Reshaping a nanobody against a thioredoxin-like protein

The surface this nanobody covers is made of a helix, the loop that follows it and the edge of a beta strand, with a small patch of another helix off to one side. It belongs to a thioredoxin-like fold domain-containing protein from Cyanophyceae, and the sequence here may be just one domain of that protein.

Target: MDTLNIEIIGLNTESRRLLENNVCTAVAKLGVPAKVNCNSDLGEINRRRLRCTPALIVNGQIICQGKILASKQIQSLLLESIG

Starting nanobody: QVQLQESGGGLVQAGGSLRLSCAASGGTSNIALMAWFRQAPGKAREFAAGILIDSGGTDYEDSVKGRFTISRDNAKNTMYLQMNSLKPEDTAVYYCAAMEGTRSGGEYELSPLGYWGKGTQVTVSS

Folding the sequences together gives this model.
Amino acid sequence: MDTLNIEIIGLNTESRRLLENNVCTAVAKLGVPAKVNCNSDLGEINRRRLRCTPALIVNGQIICQGKILASKQIQSLLLESIG
Amino acid sequence: QVQLQESGGGLVQAGGSLRLSCAASGGTSNIALMAWFRQAPGKAREFAAGILIDSGGTDYEDSVKGRFTISRDNAKNTMYLQMNSLKPEDTAVYYCAAMEGTRSGGEYELSPLGYWGKGTQVTVSS
Repeated sequence: MDTLNIEIIGLNTESRRLLENNVCTAVAKLGVPAKVNCNSDLGEINRRRLRCTPALIVNGQIICQGKILASKQIQSLLLESIG
Repeated sequence: QVQLQESGGGLVQAGGSLRLSCAASGGTSNIALMAWFRQAPGKAREFAAGILIDSGGTDYEDSVKGRFTISRDNAKNTMYLQMNSLKPEDTAVYYCAAMEGTRSGGEYELSPLGYWGKGTQVTVSS
């Protein structure tokens, strides 16, 4: 039973907070344990070569950048990451 | 130990309204999200609506958007589901559920939905 490791990288803006809400909702709908780290460290943006924020990273893979995915979209993407 | 108690179910004609309540008690300080699920006879239980405790953000399944409204009374540890324009396909047992989670320094640690109520029956007749 693998815990999802989810990172949300970006400055603490309304957009990032909305993405946080949608991620938490998606995790709840999946029913798997998850650790969600919200990070506004500008060094991470550069180290990961992110082009846009907020960025959603699941188990080390960049899932999207510069978009606020709906919880249903995130749920589908998380299922693919499990699977 | 969190305990969840649903109320407000019943029989209603199509087009009518019901308001479900879910009272949470026990150690509720670590609840990150509360939600309503429903299970129609012979079908899998499905998500209907959810509310994130910290932000108040809400989400809805497409089939109930615009008709159902989830809300929470911060002072009472009670979540509500206002169901309007009810249809026969809304007939189901409605379950309140809660997900444990903590937030520290920008990090959530989220458990699966671990707390469930016993359910309340909603029946919509045509």

Every structure, and every rise or fall in affinity, is computed rather than measured. Residues are numbered sequentially along each chain, not by an antibody scheme. All changes are in the binder, and each mutant is built on and compared with the reference, the best design so far.

At the start, the binder's CDR3 pairs backbone to backbone with the target strand at A34, V36 and C38. CDR1 and CDR2 lie against the target helix, while binder D59 and D62 form salt bridges with target K29 and K72.

What does G106T+L110F do in CDR3? Result: predicted affinity is lower. In the reference, G106 hydrogen-bonds to the backbone of target C38, and L110 does the same with A34 while resting on C24 and V27. The mutant has no reliable docking position. Added bulk at either site might disturb the strand pairing.

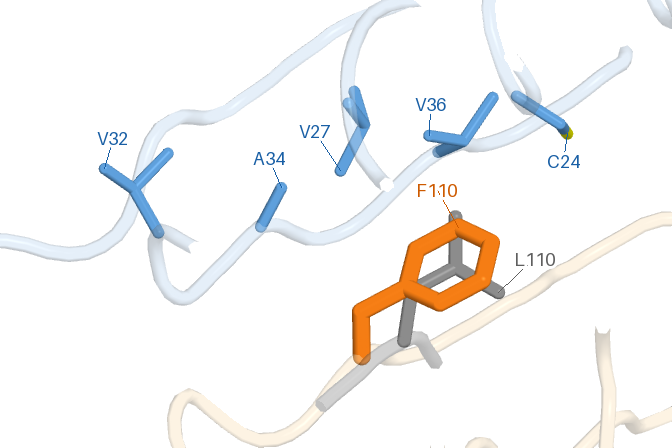
L110F near target C24, V27, A34 and V36, with the old side chain gray, the new one orange and target residues blue. The close-ups each come from a single predicted structure, whose polar contacts are dashed; the description keeps to bonds found in a majority of the models.

How about L33Q+R103I, in CDR1 and CDR3? Result: the pair is predicted to be damaging. Binder L33 sits against target A28, and R103 only grazes target E20. The mutant cannot be placed with confidence, so it is only a guess that polar glutamine suits the small, nonpolar A28 less well than leucine.

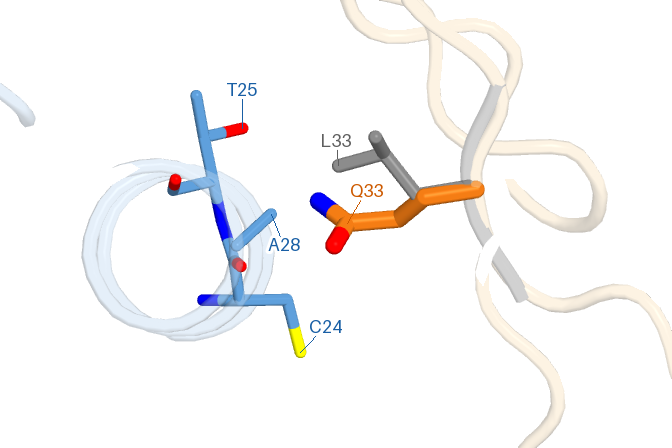
L33Q laid onto the earlier design's pose, beside target C24, T25 and A28.

What comes of D59Y+R103K, in CDR2 and CDR3? Result: predicted affinity falls. Binder D59 touches target T25, forms the salt bridge with K29 and hydrogen-bonds to S71. No trustworthy complex emerges, but tyrosine cannot supply that negative charge, which seems a likelier cause than the conservative swap at the peripheral R103.

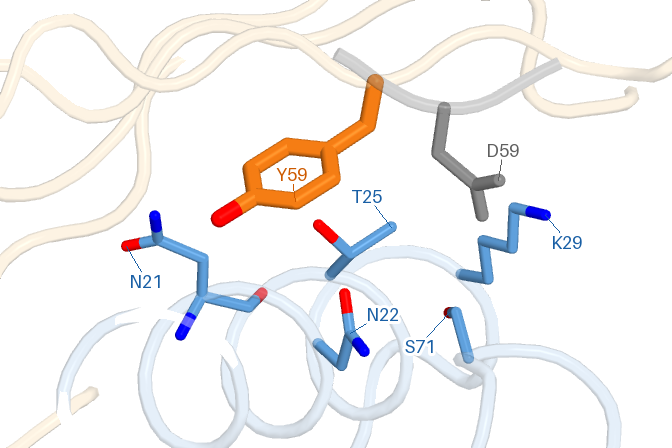
D59Y among target N22, T25, K29 and S71.

What happens with S104Y+E107Y in CDR3? Result: predicted affinity is higher, and this mutant becomes the reference. Binder E107 had a salt bridge with target K35, whereas Y107 lies against both K35 and N37. A broad ring across the strand may be worth more than an exposed charge pair. Position 104 has no lasting target contact before or after, though it could still contribute.

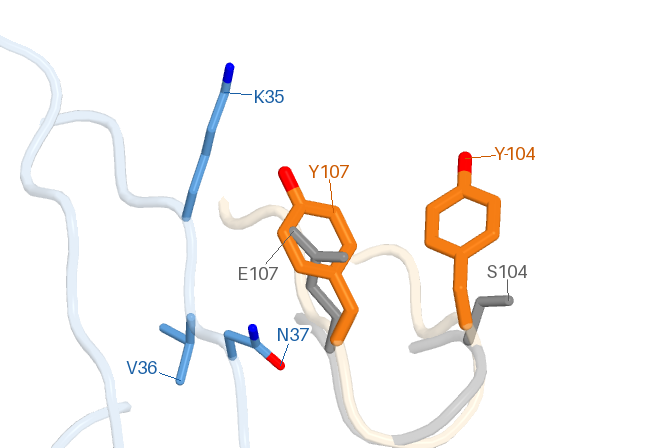
E107Y and S104Y, with target K35, V36 and N37.

And G101M+G106N, also in CDR3? Result: this is predicted to be strongly advantageous, and both changes are carried forward. N106 keeps glycine's backbone bond to target C38, and M101 brushes target C24 where glycine made no steady contact. Binder M99 also gains C24, while Y108 loses it and P112 loses target G31. These modest shifts hardly explain so large a gain. Replacing flexible glycines may help hold the loop in shape.

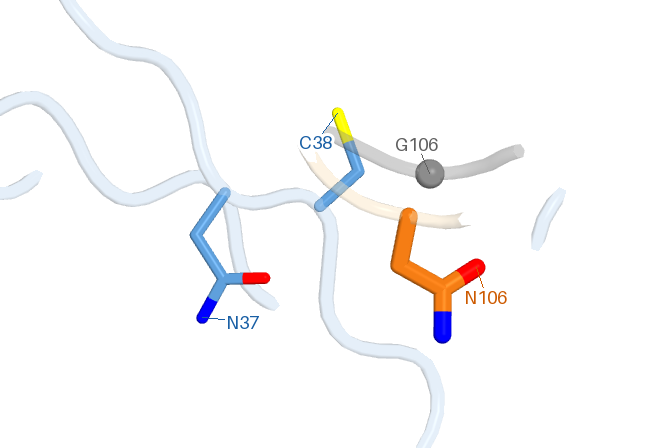
G106N beside target N37 and C38.

How does M99Q+S111V fare in CDR3? Result: predicted affinity is much lower. M99 spans target C24 and A28, but Q99 reaches only A28, and position 111 stays off the target. Binder Y108 also loses its hydrogen bond to target E20 and its packing against C38. Contacts gained by L52 and P112 apparently do not make up for this looser fit.

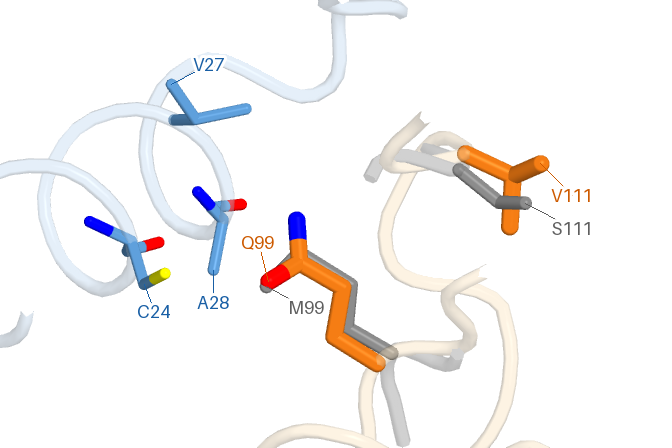
M99Q and S111V, with target C24, V27 and A28.

What is the effect of M99I+Y108W in CDR3? Result: the combination is predicted to be very damaging. I99 holds target A28 but lets go of C24, and binder L113 comes off A28. W108 keeps the backbone bond to target V36 and touches C24, yet gives up the E20 hydrogen bond and the C38 contact. Tryptophan lacks tyrosine's hydroxyl, so its extra area may be a poor trade.

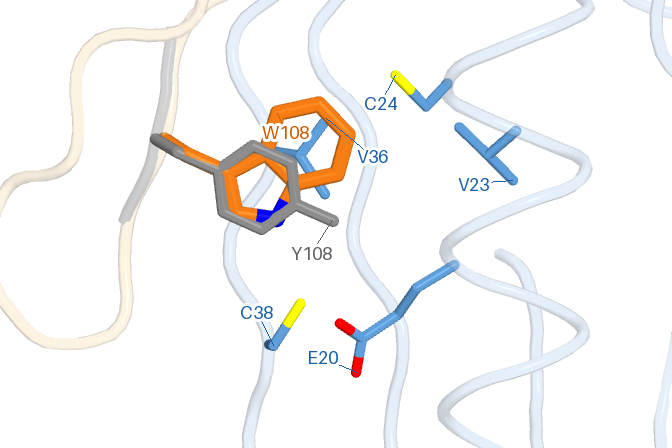
Y108W among target E20, C24, V36 and C38.

What about N106A+Y108N, along the strand-pairing part of CDR3? Result: predicted affinity drops sharply. These residues bond to the backbone of target C38 and V36 respectively, and the Y108 ring covers both while reaching E20. The mutant's placement is too uncertain to read. Asparagine is probably too short to stand in for that ring, though N106A may share the cost.

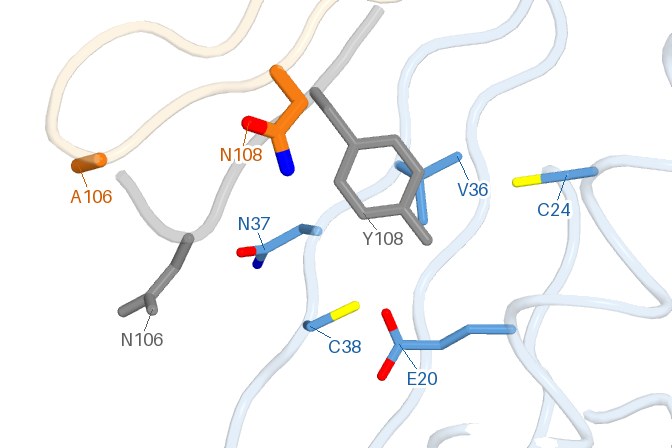
Y108N and N106A laid onto the earlier design's pose, with target E20, V36 and C38.

What does L52M+L110V bring, in CDR2 and CDR3? Result: a large loss of predicted affinity. M52 adds target C24 to the N21 contact that leucine made. L110 nestles among target C24, V27, A34 and V36, whereas V110 keeps only V27 and the backbone bond to A34. Valine seems to underfill this hydrophobic hollow. Binder M99 also loses C24 and Y108 loses its E20 bond, despite new contacts from S55 and P112.

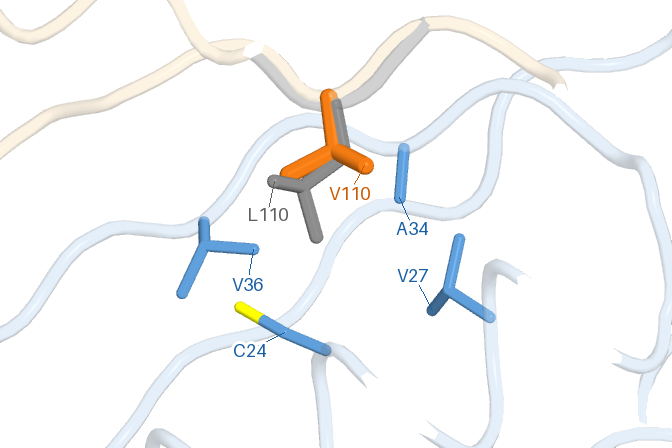
L110V among target C24, V27, A34 and V36.

Where does M99V+N106S+Y107V leave CDR3? Result: predicted affinity is far below the reference. S106 preserves the backbone bond to target C38, and V107 touches K35 and N37, where tyrosine in this reference touches only N37. The clearest loss is that V99 falls short of target C24, although binder L52 picks it up. With all these side chains shrinking together, the cause stays uncertain.

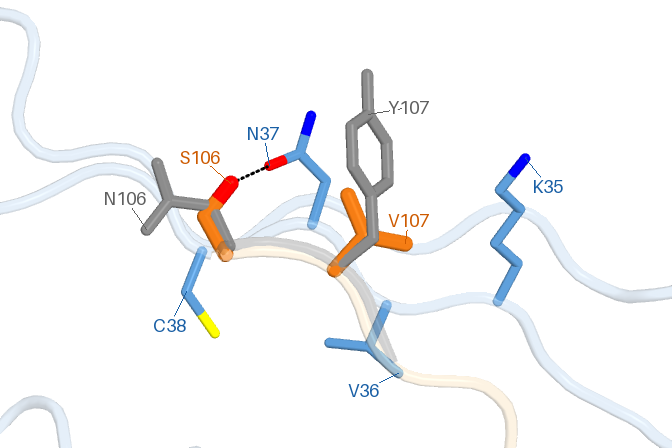
Y107V and N106S along target K35, V36, N37 and C38.

What does A32N+M99Q+S111V do, across CDR1 and CDR3? Result: the set is predicted to be advantageous and becomes the reference. Q99 covers target C24 and A28 as methionine did, and adds a hydrogen bond to the C24 backbone. Binder N32 just reaches C24, which alanine did not, and V111 stays clear of the target. Y108 regains C24 and P112 regains G31, while L113 leaves A28.

M99Q+S111V alone did badly on the same reference, so A32N makes the difference in this setting. Perhaps it helps position the glutamine, whose polar tip needs a partner at an interface.

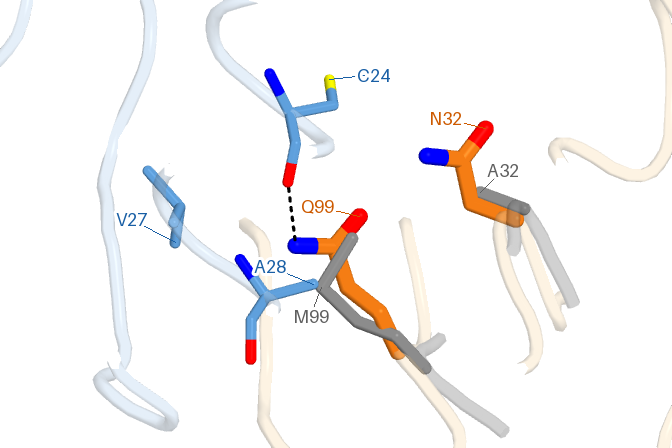
M99Q and A32N near target C24, V27 and A28.

How does D59Y+N106L work out, in CDR2 and CDR3? Result: predicted affinity is much lower. Y59 hydrogen-bonds to target N22 and touches T25 and S71, but aspartate's K29 salt bridge and S71 hydrogen bond are gone. L106 keeps the backbone bond to target C38 without packing against it as N106 does. Both mutants containing D59Y have fallen behind, which suggests the charge matters, though neither tests it alone.

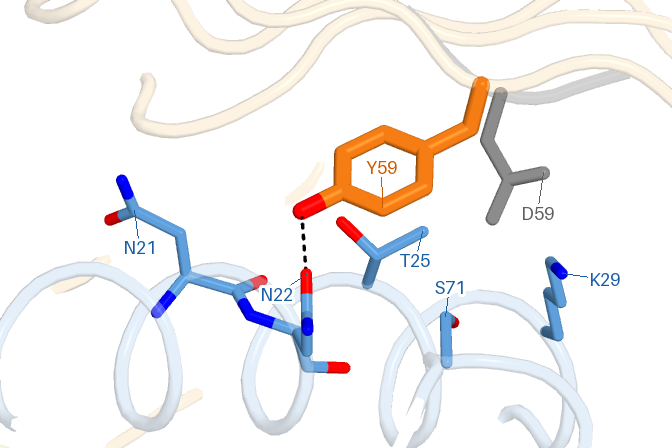
D59Y beside target N22, T25, K29 and S71.

What follows from G57S+M101A+Y107T, in CDR2 and CDR3? Result: these changes are predicted to be highly damaging. S57 newly skims target N21, while A101 gives up methionine's light touch on C24. Tyrosine at 107 now covers target K35 and N37, and threonine keeps K35 and hydrogen-bonds to N37. That bond may be no substitute for a broad ring, but the other changes could matter too.

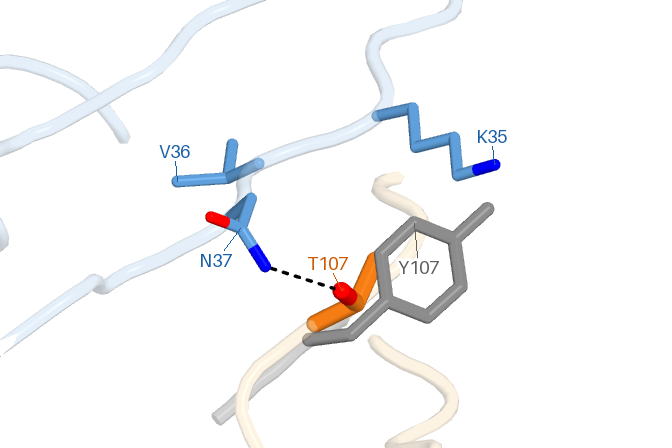
Y107T beside target K35, V36 and N37.

What if the set is G57S+M101A+V111G? Result: predicted affinity falls steeply. Positions 57 and 101 behave as in the previous mutant, and G111 edges up to target V32 and P33, which valine left alone. Elsewhere, binder Q99 and Y108 lose their hydrogen bonds to target C24 and E20, and P112 loses G31. A more flexible CDR3 could account for such scattered losses.

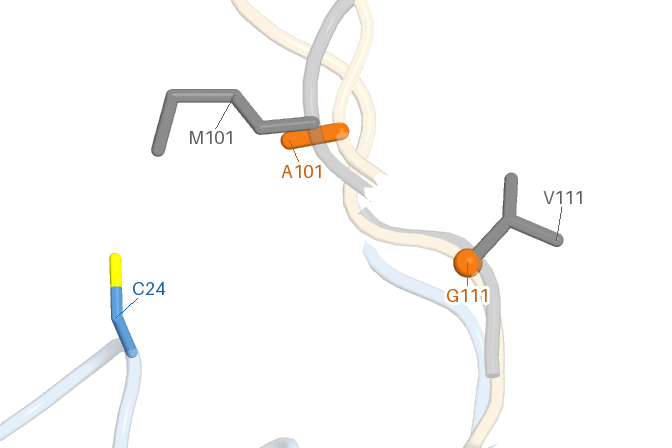
V111G and M101A, with target C24.

How does CDR3 respond to L110V+P112E? Result: the pair is predicted to be severely damaging. V110 retains its backbone bond to target A34 but none of leucine's packing, again suggesting it is too short. E112 keeps target V32 and P33 and loses G31, putting a charge against a nonpolar loop. Binder E109 gains target K35, but Q99 loses A28 and Y108 loses its E20 bond.

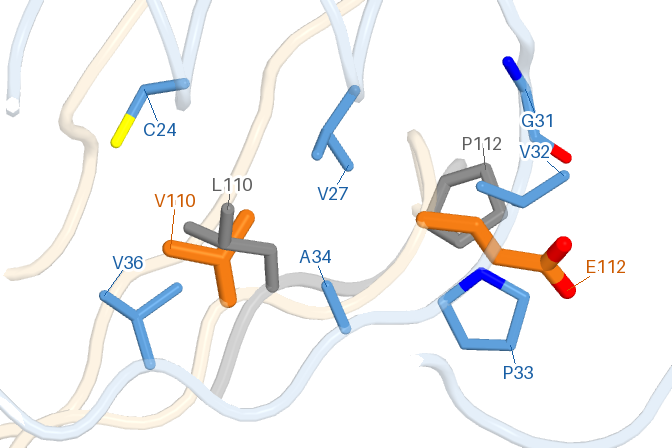
L110V and P112E, with target C24, V27, the G31 to P33 loop, A34 and V36.

What about Y107D+P112V in CDR3? Result: predicted affinity is far lower. The changes remove the ring lying over target K35 and N37 and the proline resting on G31, V32 and P33. No dependable binding arrangement is found. Aspartate offers little surface and valine lacks proline's rigidity, so either could be responsible.

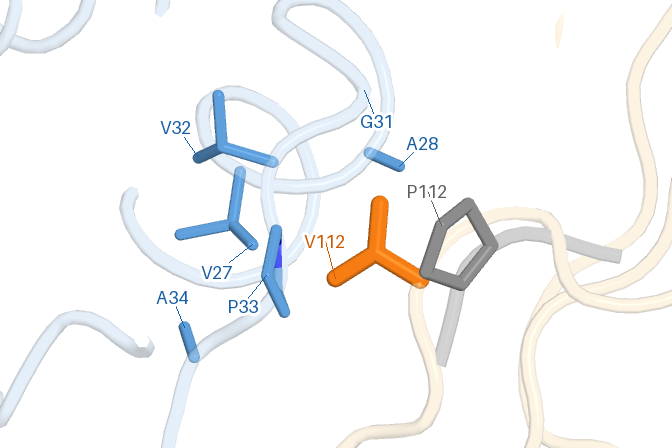
P112V beside target G31, V32 and P33.

What does Y107T+V111G do to the same loop? Result: predicted affinity declines markedly. T107 again touches target K35 and hydrogen-bonds to N37, and G111 again grazes V32 and P33. Binder P112 slips off target G31 and V32, with L113 taking over G31. Although V111 makes no steady contact itself, it may help keep the neighbouring proline seated.

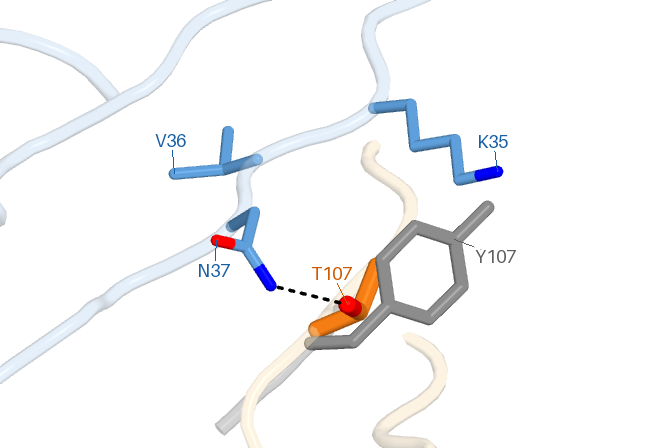
Y107T next to target K35, V36 and N37.

And D54R+G57S+M101A, in CDR2 and CDR3? Result: predicted affinity is lower, though less drastically than when G57S+M101A came with Y107T or V111G. Position 54 has no steady target contact as aspartate or arginine, S57 skims target N21, and A101 loses the faint contact with C24. These small differences do not clearly explain the decline.

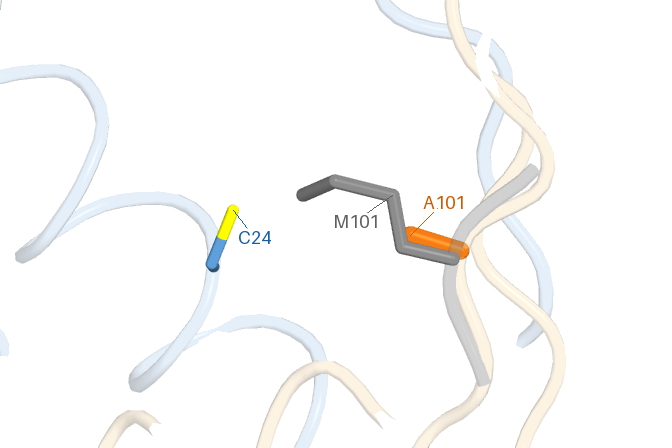
M101A near target C24.

The best design overall is the starting nanobody with A32N+M99Q+G101M+S104Y+G106N+E107Y+S111V. Its interface is modelled with confidence, and its predicted affinity is much higher than at the start.

Final nanobody: QVQLQESGGGLVQAGGSLRLSCAASGGTSNINLMAWFRQAPGKAREFAAGILIDSGGTDYEDSVKGRFTISRDNAKNTMYLQMNSLKPEDTAVYYCAAQEMTRYGNYYELVPLGYWGKGTQVTVSS

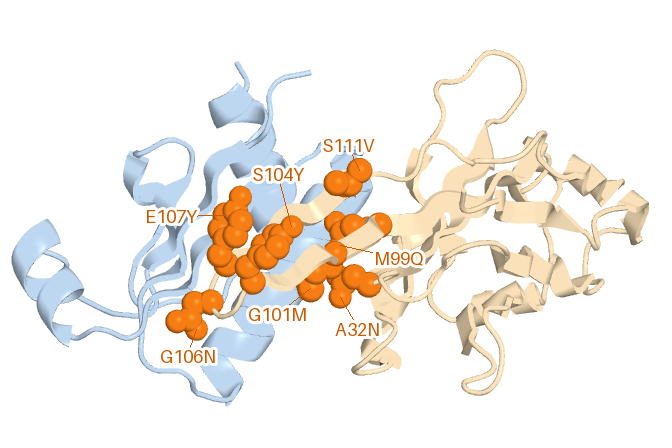
The final complex, with the target pale blue, the binder pale orange and side chains that differ from the start as orange spheres.

The predictions favor a CDR3 that pairs with the target strand through binder positions 106, 108 and 110, and backs that pairing with well-fitted side chains. That means asparagine at 106 against target C38, tyrosine at 107 over K35 and N37, tyrosine at 108 reaching E20, leucine at 110 between helix and strand, and proline at 112 on the G31 to P33 loop. On the target helix, they favor leucine at binder 33 against A28, aspartate at 59 facing K29, and a long side chain at 99 that reaches C24, with glutamine paying off only alongside binder N32.

The changes to be wary of are shrinking binder 107, 108 or 110, enlarging 108 or 110, placing isoleucine or valine at 99, removing the charge at 59, and replacing P112. The predictions also lean toward keeping M101 and avoiding glycine at 111, although these positions have little direct contact with the target. Because the changes came in groups, each preference is an inference about a residue in its context.